Biochemist: A tryptophan on a helix stands out at this site on an OmpR/PhoB-type domain-containing protein from Ornithinimicrobium. The binder is a nanobody, and both chains are numbered sequentially.

The target: MVIQSPSLPAGSITGDQASLSLDYIADPVTALLALDHLVPDALVVPTDVVGVSTAALVSGVRQWSGVPVVVALGQDVTAITVAAEAVAAGCHGLLSVPLTTTEIAARIRDVLGVQVHSRARGVLAVPGLQVDLDAMRVLAPGGREVTLSSLQFACLVRLLRAAPAFLSTAELADELGLLGANADERTRRVVHRLRRRLIESGCTADLLENVRGQGYRVAA

The starting nanobody: QVQLQESGGGLVQPGGSLRLSCAASGSTSSMPAMGWYRQTPGNQRELVATIINDDLTLYADSLKGRFTISRENAENTVYLQMNSLKPEDTAIYYCKYTQFPSRGRFKPYWGQGTQVTVSS

Co-folded model of the target and the binder:
């Protein structure tokens, strides 16, 4: 998710990274409201955001949500000062405008992938699904690669490691670093999107099971 | 369709306090973004304060420590407590309501505005 500004207008991020989808939002309040519902892999905030300070946005998201925040450094004379304030507020990284999808995808992988893979190597497999942790690849039946966001990948890995046990919605939210009063709703949305991706790639609808009161699991 | 009822504006001396309220009714969400914007003549509306989903608050930098936004969820009402008021706070204050759409695009709803005047 990308907040628009004079230095970061809609469509200004270039490249064709297939695993990255960009949503541009002009109003930072609308972006934060959408953040709670969409649960993107990252929020990109420019140093010249209109209406509210970049540091206030970063601080608010860091306290309220687990979503990584990347600050887009504009070219005006105040950008370095604003970026320093954003780092102090806890942003996860800085990138200089103009941005590319390759740079953003790499930063997202660095922030989320390192947390997921710091202790994990090898291959996790169940009937109908194989995950290569070293390559960060997911293979459905017939060898078809499943394209997942970094958060969806982390979610799948946690469920596979717990299999055949259930993880409650709260346990899964904690494992994913999702914070705040809406963490359970955000977790449910991540699992819903993960299930859709698996089905689209040829996995059975029963692979990812939800039982009210018990949570989620990968079924054998 | 959301309707907004604003109250609490008026004339106050410098250093005084006011409390604005905004009640939302109609087809409301349980988890909206609600807040206050202000406008002076010849300028665009600017953010004063907003509360998102009951737990995330944002304030304009120039207002740090003087204004507090809060929400009463049972009545879908937000309050803006304005303390240590200055003549530069004189403006029309608009309540804004935004909810995640069930379909279509985000549609903000605006109140009619309430005048706040800070003068001796």
């Amino acid at each position: 998710m990308v907040i628009q500004s004079p230095s970061l207008p809609a469509g200004s991020i270039t490249g064709d990274q297939a695993s990255l989808s960009l949503d541009y939002i002009a109003d930072p309040v609308t972006a934060l409201l959408a953040l709670d519902h969409l649960v993107p892999d990252a929020l990109v905030v420019p140093t010249d955001v209109v209406g509210v300070s970049t540091a206030a946005l970063v601080s608010g998201v860091r306290q309220w949500s687990g979503v990584p925040v990347v600050v887009a450094l504009g070219q005006d004379v105040t950008a370095i000062t604003v970026a320093a304030e954003a780092v102090a507020a806890g942003c996860h990284g800085l990138l200089s405008v103009p941005l590319t999808t390759t740079e953003i995808a790499a930063r997202i992988r660095d922030v989320l992938g390192v947390q997921v893979h710091s202790r994990a190597r090898g291959v996790l497999a169940v009937p109908g699904l194989q995950v290569d942790l070293d390559a960060m690849r997911v293979l459905a039946p017939g060898g078809r690669e499943v394209t997942l966001s970094s958060l969806q990948f982390a979610c799948l890995v946690r469920l596979l490691r717990a299999a055949p046990a259930f993880l409650s919605t709260a346990e899964l939210a904690d494992e994913l670093g999702l914070l705040g009063a809406n963490a359970d709703e955000r977790t449910r949305r991540v699992v819903h999107r993960l299930r859709r991706r698996l089905i689209e790639s040829g996995c059975t609808a029963d692979l990812l099971e939800n039982v009210r009161g018990q949570g989620y699991r990968v079924a054998a | 369709q959301v309707q907004l009822q604003e109250s609490g504006g008026g004339l106050v001396q410098p250093g005084g306090s006011l409390r604005l309220s905004c009640a939302a009714s109609g087809s409301t969400s349980s988890m909206p973004a609600m807040g206050w914007y202000r406008q002076t003549p010849g300028n665009q509306r600017e953010l004063v304060a907003t509360i998102i989903n009951d737990d995330l608050t944002l304030y304009a930098d120039s207002l740090k420590g003087r204004f507090t936004i809060s929400r009463e969820n049972a009545e879908n009402t937000v309050y803006l407590q304005m303390n240590s008021l200055k003549p530069e706070d004189t403006a029309i204050y608009y309540c804004k309501y935004t909810q995640f759409p069930s379909r279509g695009r985000f549609k903000p709803y605006w109140g009619q505005g309430t005048q706040v005047t800070v003068s001796s």

How do they meet?

Structural biologist: All structures and outcomes here are computed, and none is measured. That tryptophan, the target's W64, lies against the nanobody's CDR2, which also covers the target's hydrophobic V29, L32 and L33 and hydrogen-bonds to its D36. CDR3 rests on the target's T30, L33, A34, H37 and L38.

Biochemist: The first trial is I52P/D55F, in CDR2. What happens?

Structural biologist: It is far inferior by the score, with no reliable pose. The binder's I52 originally covers the target's V29, L32 and L33, and its D55 hydrogen-bonds to W64. Proline may distort the loop, and phenylalanine cannot make that bond.

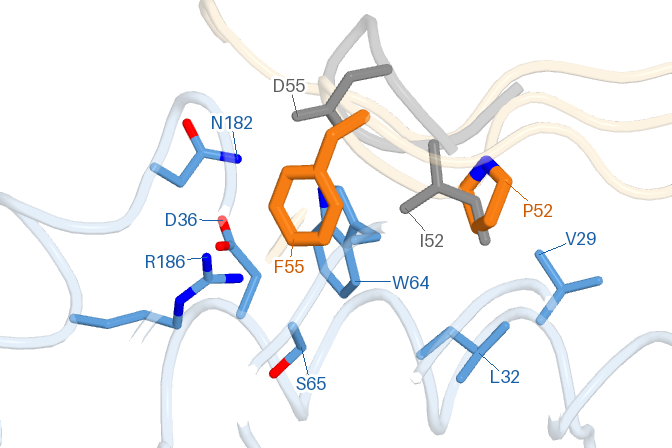
I52P/D55F near the target's V29, L32 and W64, with old side chains gray, new ones orange and target residues blue. Only one of the repeated predictions is pictured each time, with dashes for its possible hydrogen bonds; some don't hold up in repeat predictions, and the text doesn't count them.

Biochemist: What about D55N/L56I, in the same loop?

Structural biologist: The score is essentially unchanged, so the starting design remains the current lead. The binder's N55 lies against the target's W64 without the hydrogen bond, while I56 keeps leucine's contacts with L32, G60 and W64. That bond appears dispensable here.

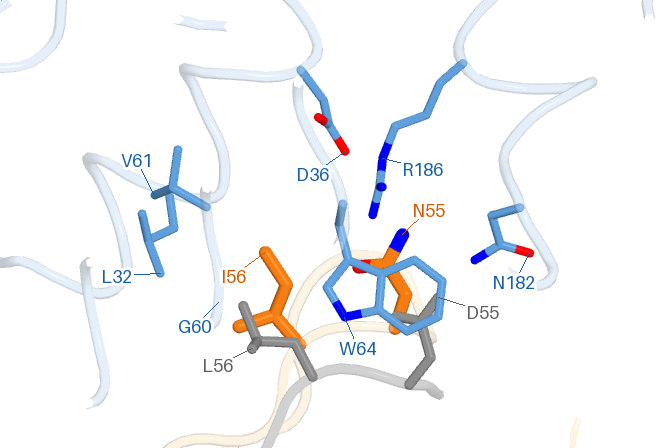
L56I/D55N beside the target's L32, G60 and W64.

Biochemist: And I52M/L56I/L58E?

Structural biologist: It underperforms badly in silico, and no docking arrangement is trustworthy. The binder's L58 normally touches the target's L32 and L57, an unfriendly setting for glutamate's charge. Since L56I was tolerated earlier, I suspect the glutamate or the flexible methionine replacing I52.

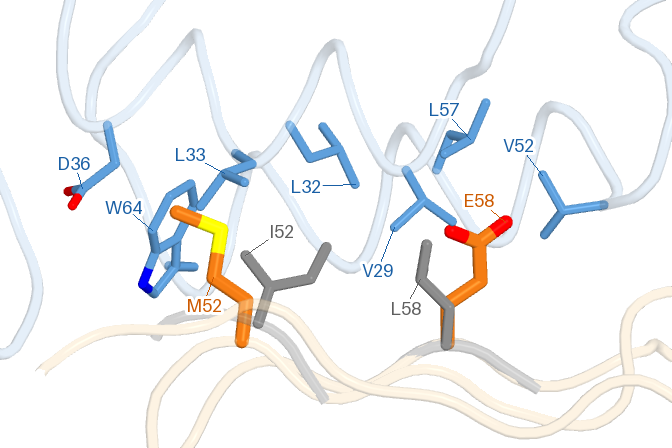
L58E/I52M near the target's V29, L32, L33 and L57.

Biochemist: Next is D54R/F100Y/P101V, spanning CDR2 and CDR3.

Structural biologist: The modelled interface improves, and this becomes the current lead. The binder's Y100 keeps the ring against the target's H37 and L38 but leaves A34. Positions 54 and 101 make no consistent contact before or after. Elsewhere, the binder's A33 reaches the target's L33, and its L58 gains V52 and A56. Better overall seating may help, but no single edit can take the credit.

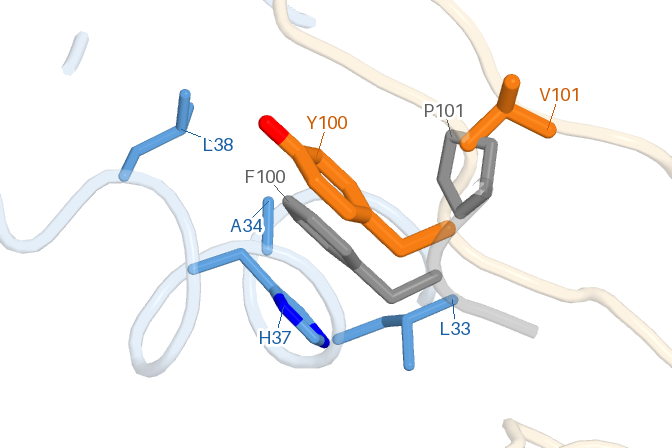
F100Y/P101V with the target's L33, A34, H37 and L38.

Biochemist: From there, how does N53E/L58H/T98M fare?

Structural biologist: The modelled interface deteriorates sharply, leaving no dependable pose. In the current lead, N53 hydrogen-bonds to the target's D36, which glutamate could repel. Histidine brings polarity where L58 meets the target's V52, A56 and L57, and methionine might crowd the spot where T98 meets L33.

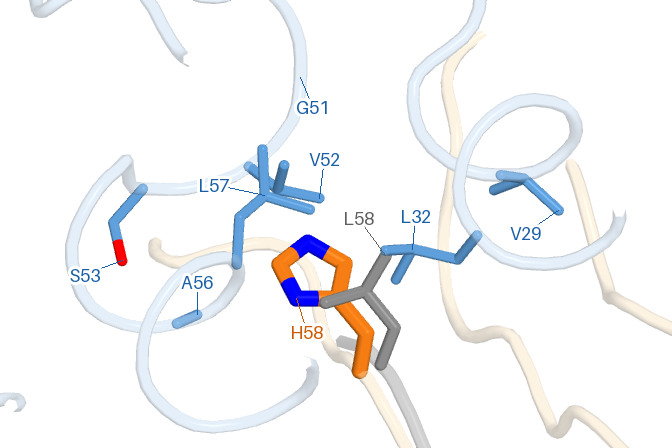
L58H near the target's V52, A56 and L57.

Biochemist: What does N53D/L58W do at two of those positions?

Structural biologist: This pair is far inferior by the score and has no convincing placement. Aspartate again sets a negative charge near the target's D36. Tryptophan is hydrophobic, but may be too bulky for leucine's place against the target's V52 and L57.

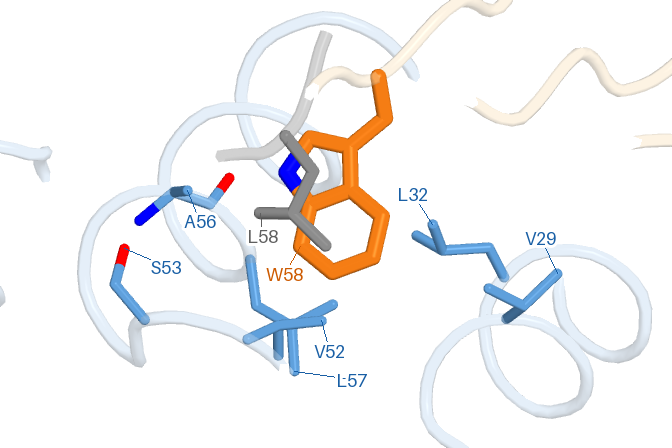
L58W among the target's V52, A56 and L57.

Biochemist: Then A33P/N53Q, in CDR1 and CDR2?

Structural biologist: It underperforms by a wide margin in silico, and the nanobody shifts. Its P33 still touches the target's L33, but Q53 trades asparagine's hydrogen bonds to D36 and R189 for contact with W64. The binder's I52 loses V29, its L56 loses L32, and its R103 loses a salt bridge to D23. Either proline's rigidity or glutamine's length could unsettle the fit.

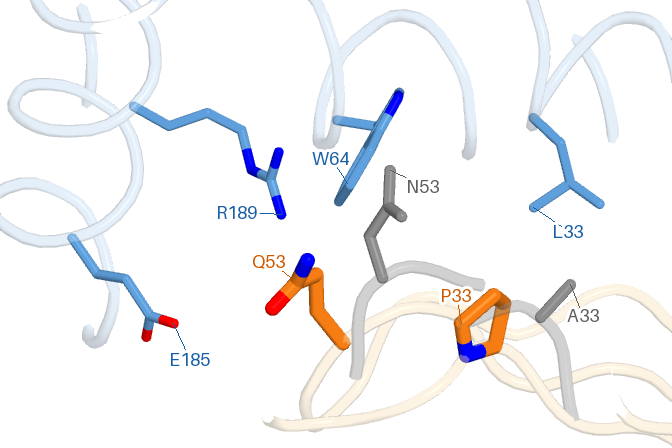
N53Q/A33P with the target's L33, W64 and R189.

Biochemist: What comes of M31N/I52F, in the same two loops?

Structural biologist: It is far superior by the score and becomes the current lead. The binder's F52 covers the target's V29, L32 and L33 as isoleucine did, but with a broader face. Its N31 only grazes L33, D36 and H37, whereas methionine rested on R189.

The binder's R54 now forms a salt bridge with the target's D36 and lies against W64, to which N53 makes a backbone hydrogen bond. Some packing by the binder's L56 and L58 is lost. The ring plausibly reseats CDR2, though the two edits are not separated.

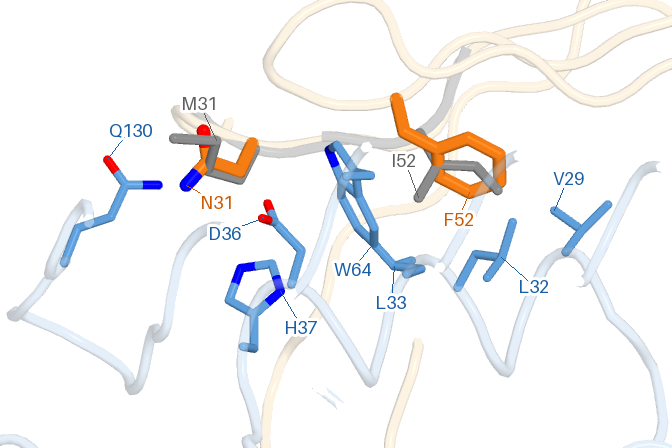
I52F/M31N with the target's V29, L32, L33, D36 and H37.

Biochemist: How does N31S/T98A/R103Y compare?

Structural biologist: The modelled interface deteriorates. The binder's S31 is as peripheral as asparagine, but the smaller A98 hardly reaches the target's L33, and Y100 loses that residue too. Tyrosine at 103 gives up the salt bridge to the target's D23 and merely brushes L38. Thinner packing and lost charge pairing probably both cost something.

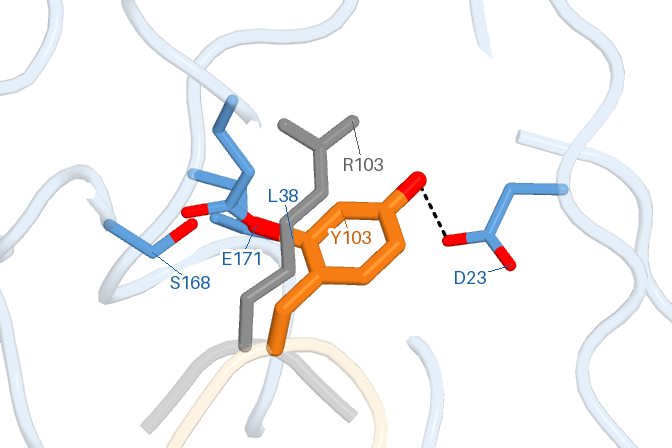
R103Y near the target's D23 and L38.

Biochemist: And N31Q/Y100M?

Structural biologist: That pair underperforms in silico. Position 31 stays marginal. The binder's Y100 spans the target's L33, H37 and L38, whereas methionine retains only H37, and R103 lets go of D23. A flat ring seems to suit this surface better than a flexible chain.

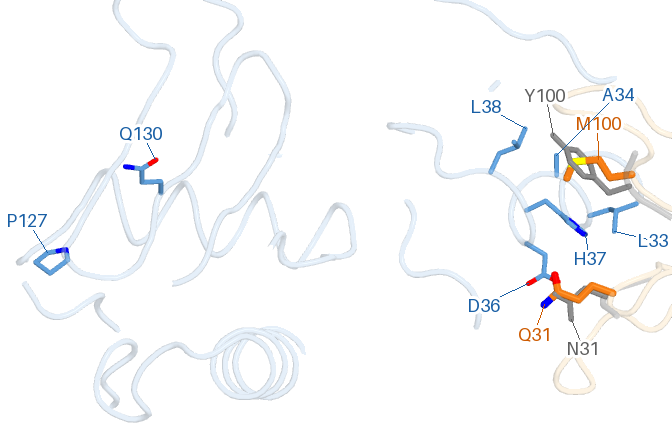
Y100M/N31Q beside the target's L33, H37 and L38.

Biochemist: Back in CDR2, what about F52W/R54L/Y59L?

Structural biologist: It is markedly inferior by the score, with no credible pose. Tryptophan may overfill F52's place on the target's V29, L32 and L33, and leucine cannot replace R54's pairing with D36. The binder's Y59 only skims the target's G51 and V52, so its role is unclear.

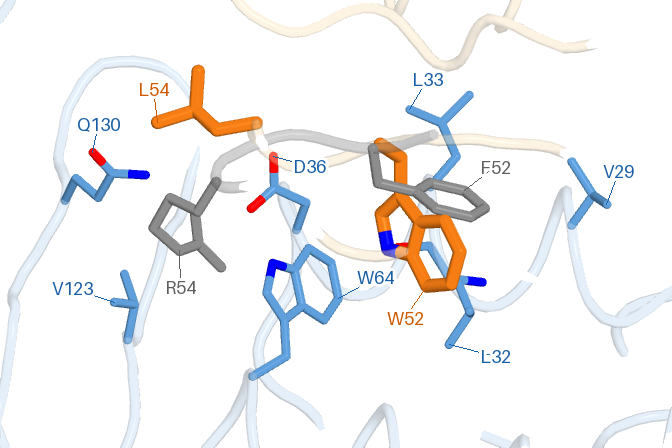
F52W/R54L near the target's L32, L33, D36 and W64.

Biochemist: What is the result for L56Y/F106V?

Structural biologist: The modelled interface deteriorates. The binder's Y56 adds the target's L32 to leucine's G60 and W64 contacts, but V106 keeps only T30, dropping phenylalanine's L33 and A34. The binder's N53 bond to W64 and R103 bridge to D23 also go. Extra CDR2 packing apparently cannot offset these losses.

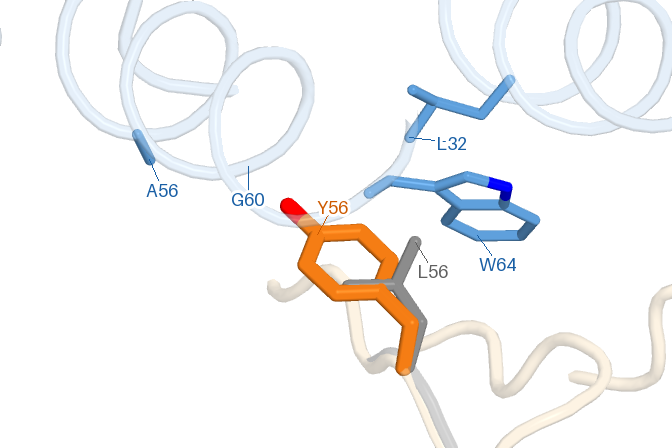
L56Y against the target's L32, G60 and W64.

Biochemist: How about T50V/F52L/R54S?

Structural biologist: It underperforms heavily in silico. The binder's V50 touches the target's V29 as threonine did, but L52 no longer reaches it. Serine at 54 is too short to engage D36 or W64 well. The binder's N53 and framework D61 also lose backbone hydrogen bonds, to W64 and G51 respectively, suggesting a wider loosening.

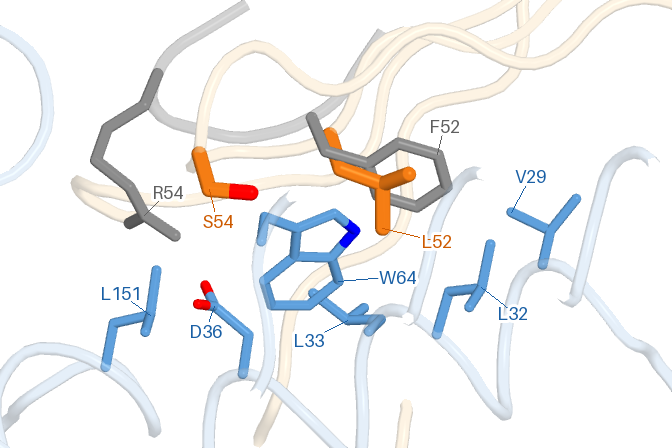
F52L/R54S with the target's V29, L33, D36 and W64.

Biochemist: And F52I/R54S?

Structural biologist: It is far inferior by the score. The binder's I52 holds the target's L32 and L33 but misses V29, and S54 has no lasting contact. The same backbone bonds disappear, although the binder's L56 regains L32. With T50 untouched, the changes at 52 and 54 suffice for a large decline.

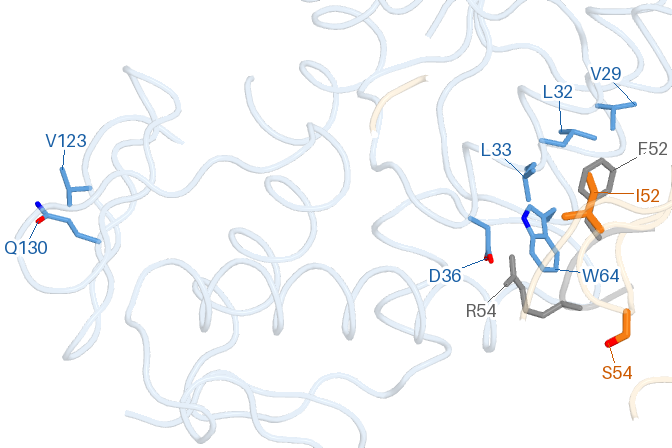
F52I/R54S near the target's V29, L32, D36 and W64.

Biochemist: What does R54M/L56Y give?

Structural biologist: The modelled interface deteriorates. The binder's M54 keeps neither of arginine's partners, the target's D36 and W64, and N53 loses its backbone bond. The binder's Y56 and L58 gain L32, and its R103 hydrogen-bonds to S21, without making up the difference. The decline is milder than with the R54S variants, perhaps because F52 remains.

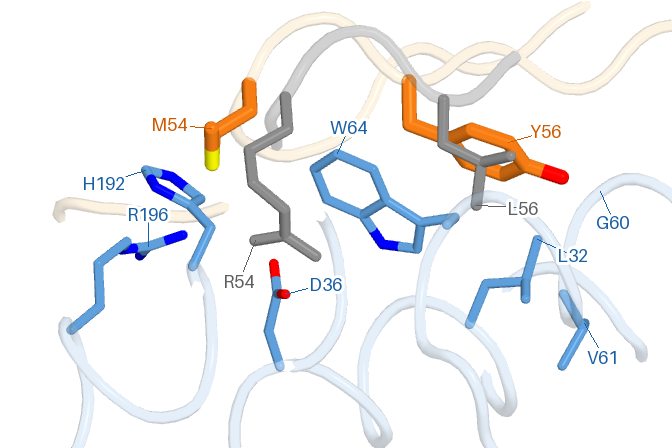
L56Y/R54M with the target's L32, D36, G60 and W64.

Biochemist: Which design is best overall?

Structural biologist: The one carrying M31N/I52F/D54R/F100Y/P101V. It far outperforms the start in silico, and its interface is predicted with confidence.

Its sequence: QVQLQESGGGLVQPGGSLRLSCAASGSTSSNPAMGWYRQTPGNQRELVATIFNRDLTLYADSLKGRFTISRENAENTVYLQMNSLKPEDTAIYYCKYTQYVSRGRFKPYWGQGTQVTVSS

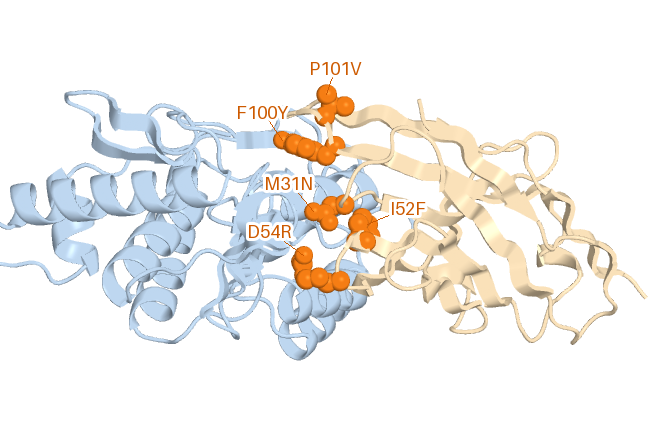
The final complex, with the target pale blue, the binder pale orange and side chains that differ from the start as orange spheres.

Biochemist: So what does this target want from a binder?

Structural biologist: The predictions favor hydrophobic cover with charge pairs alongside. In CDR2, that means phenylalanine at 52 on the target's V29, L32 and L33, and arginine at 54 against D36 and W64. The binder's N53 supplies a backbone bond to W64, with aliphatic side chains at 56 and 58 packing nearby. In CDR3, they favor rings at 100 and 106 and threonine at 98 around the target's L33, plus arginine at 103 for D23.

They disfavor designs with acids at binder position 53, polar or oversized residues at 58, proline or tryptophan at 52, or the loss of those rings and arginines. Because the edits come in combinations, each individual preference remains an inference.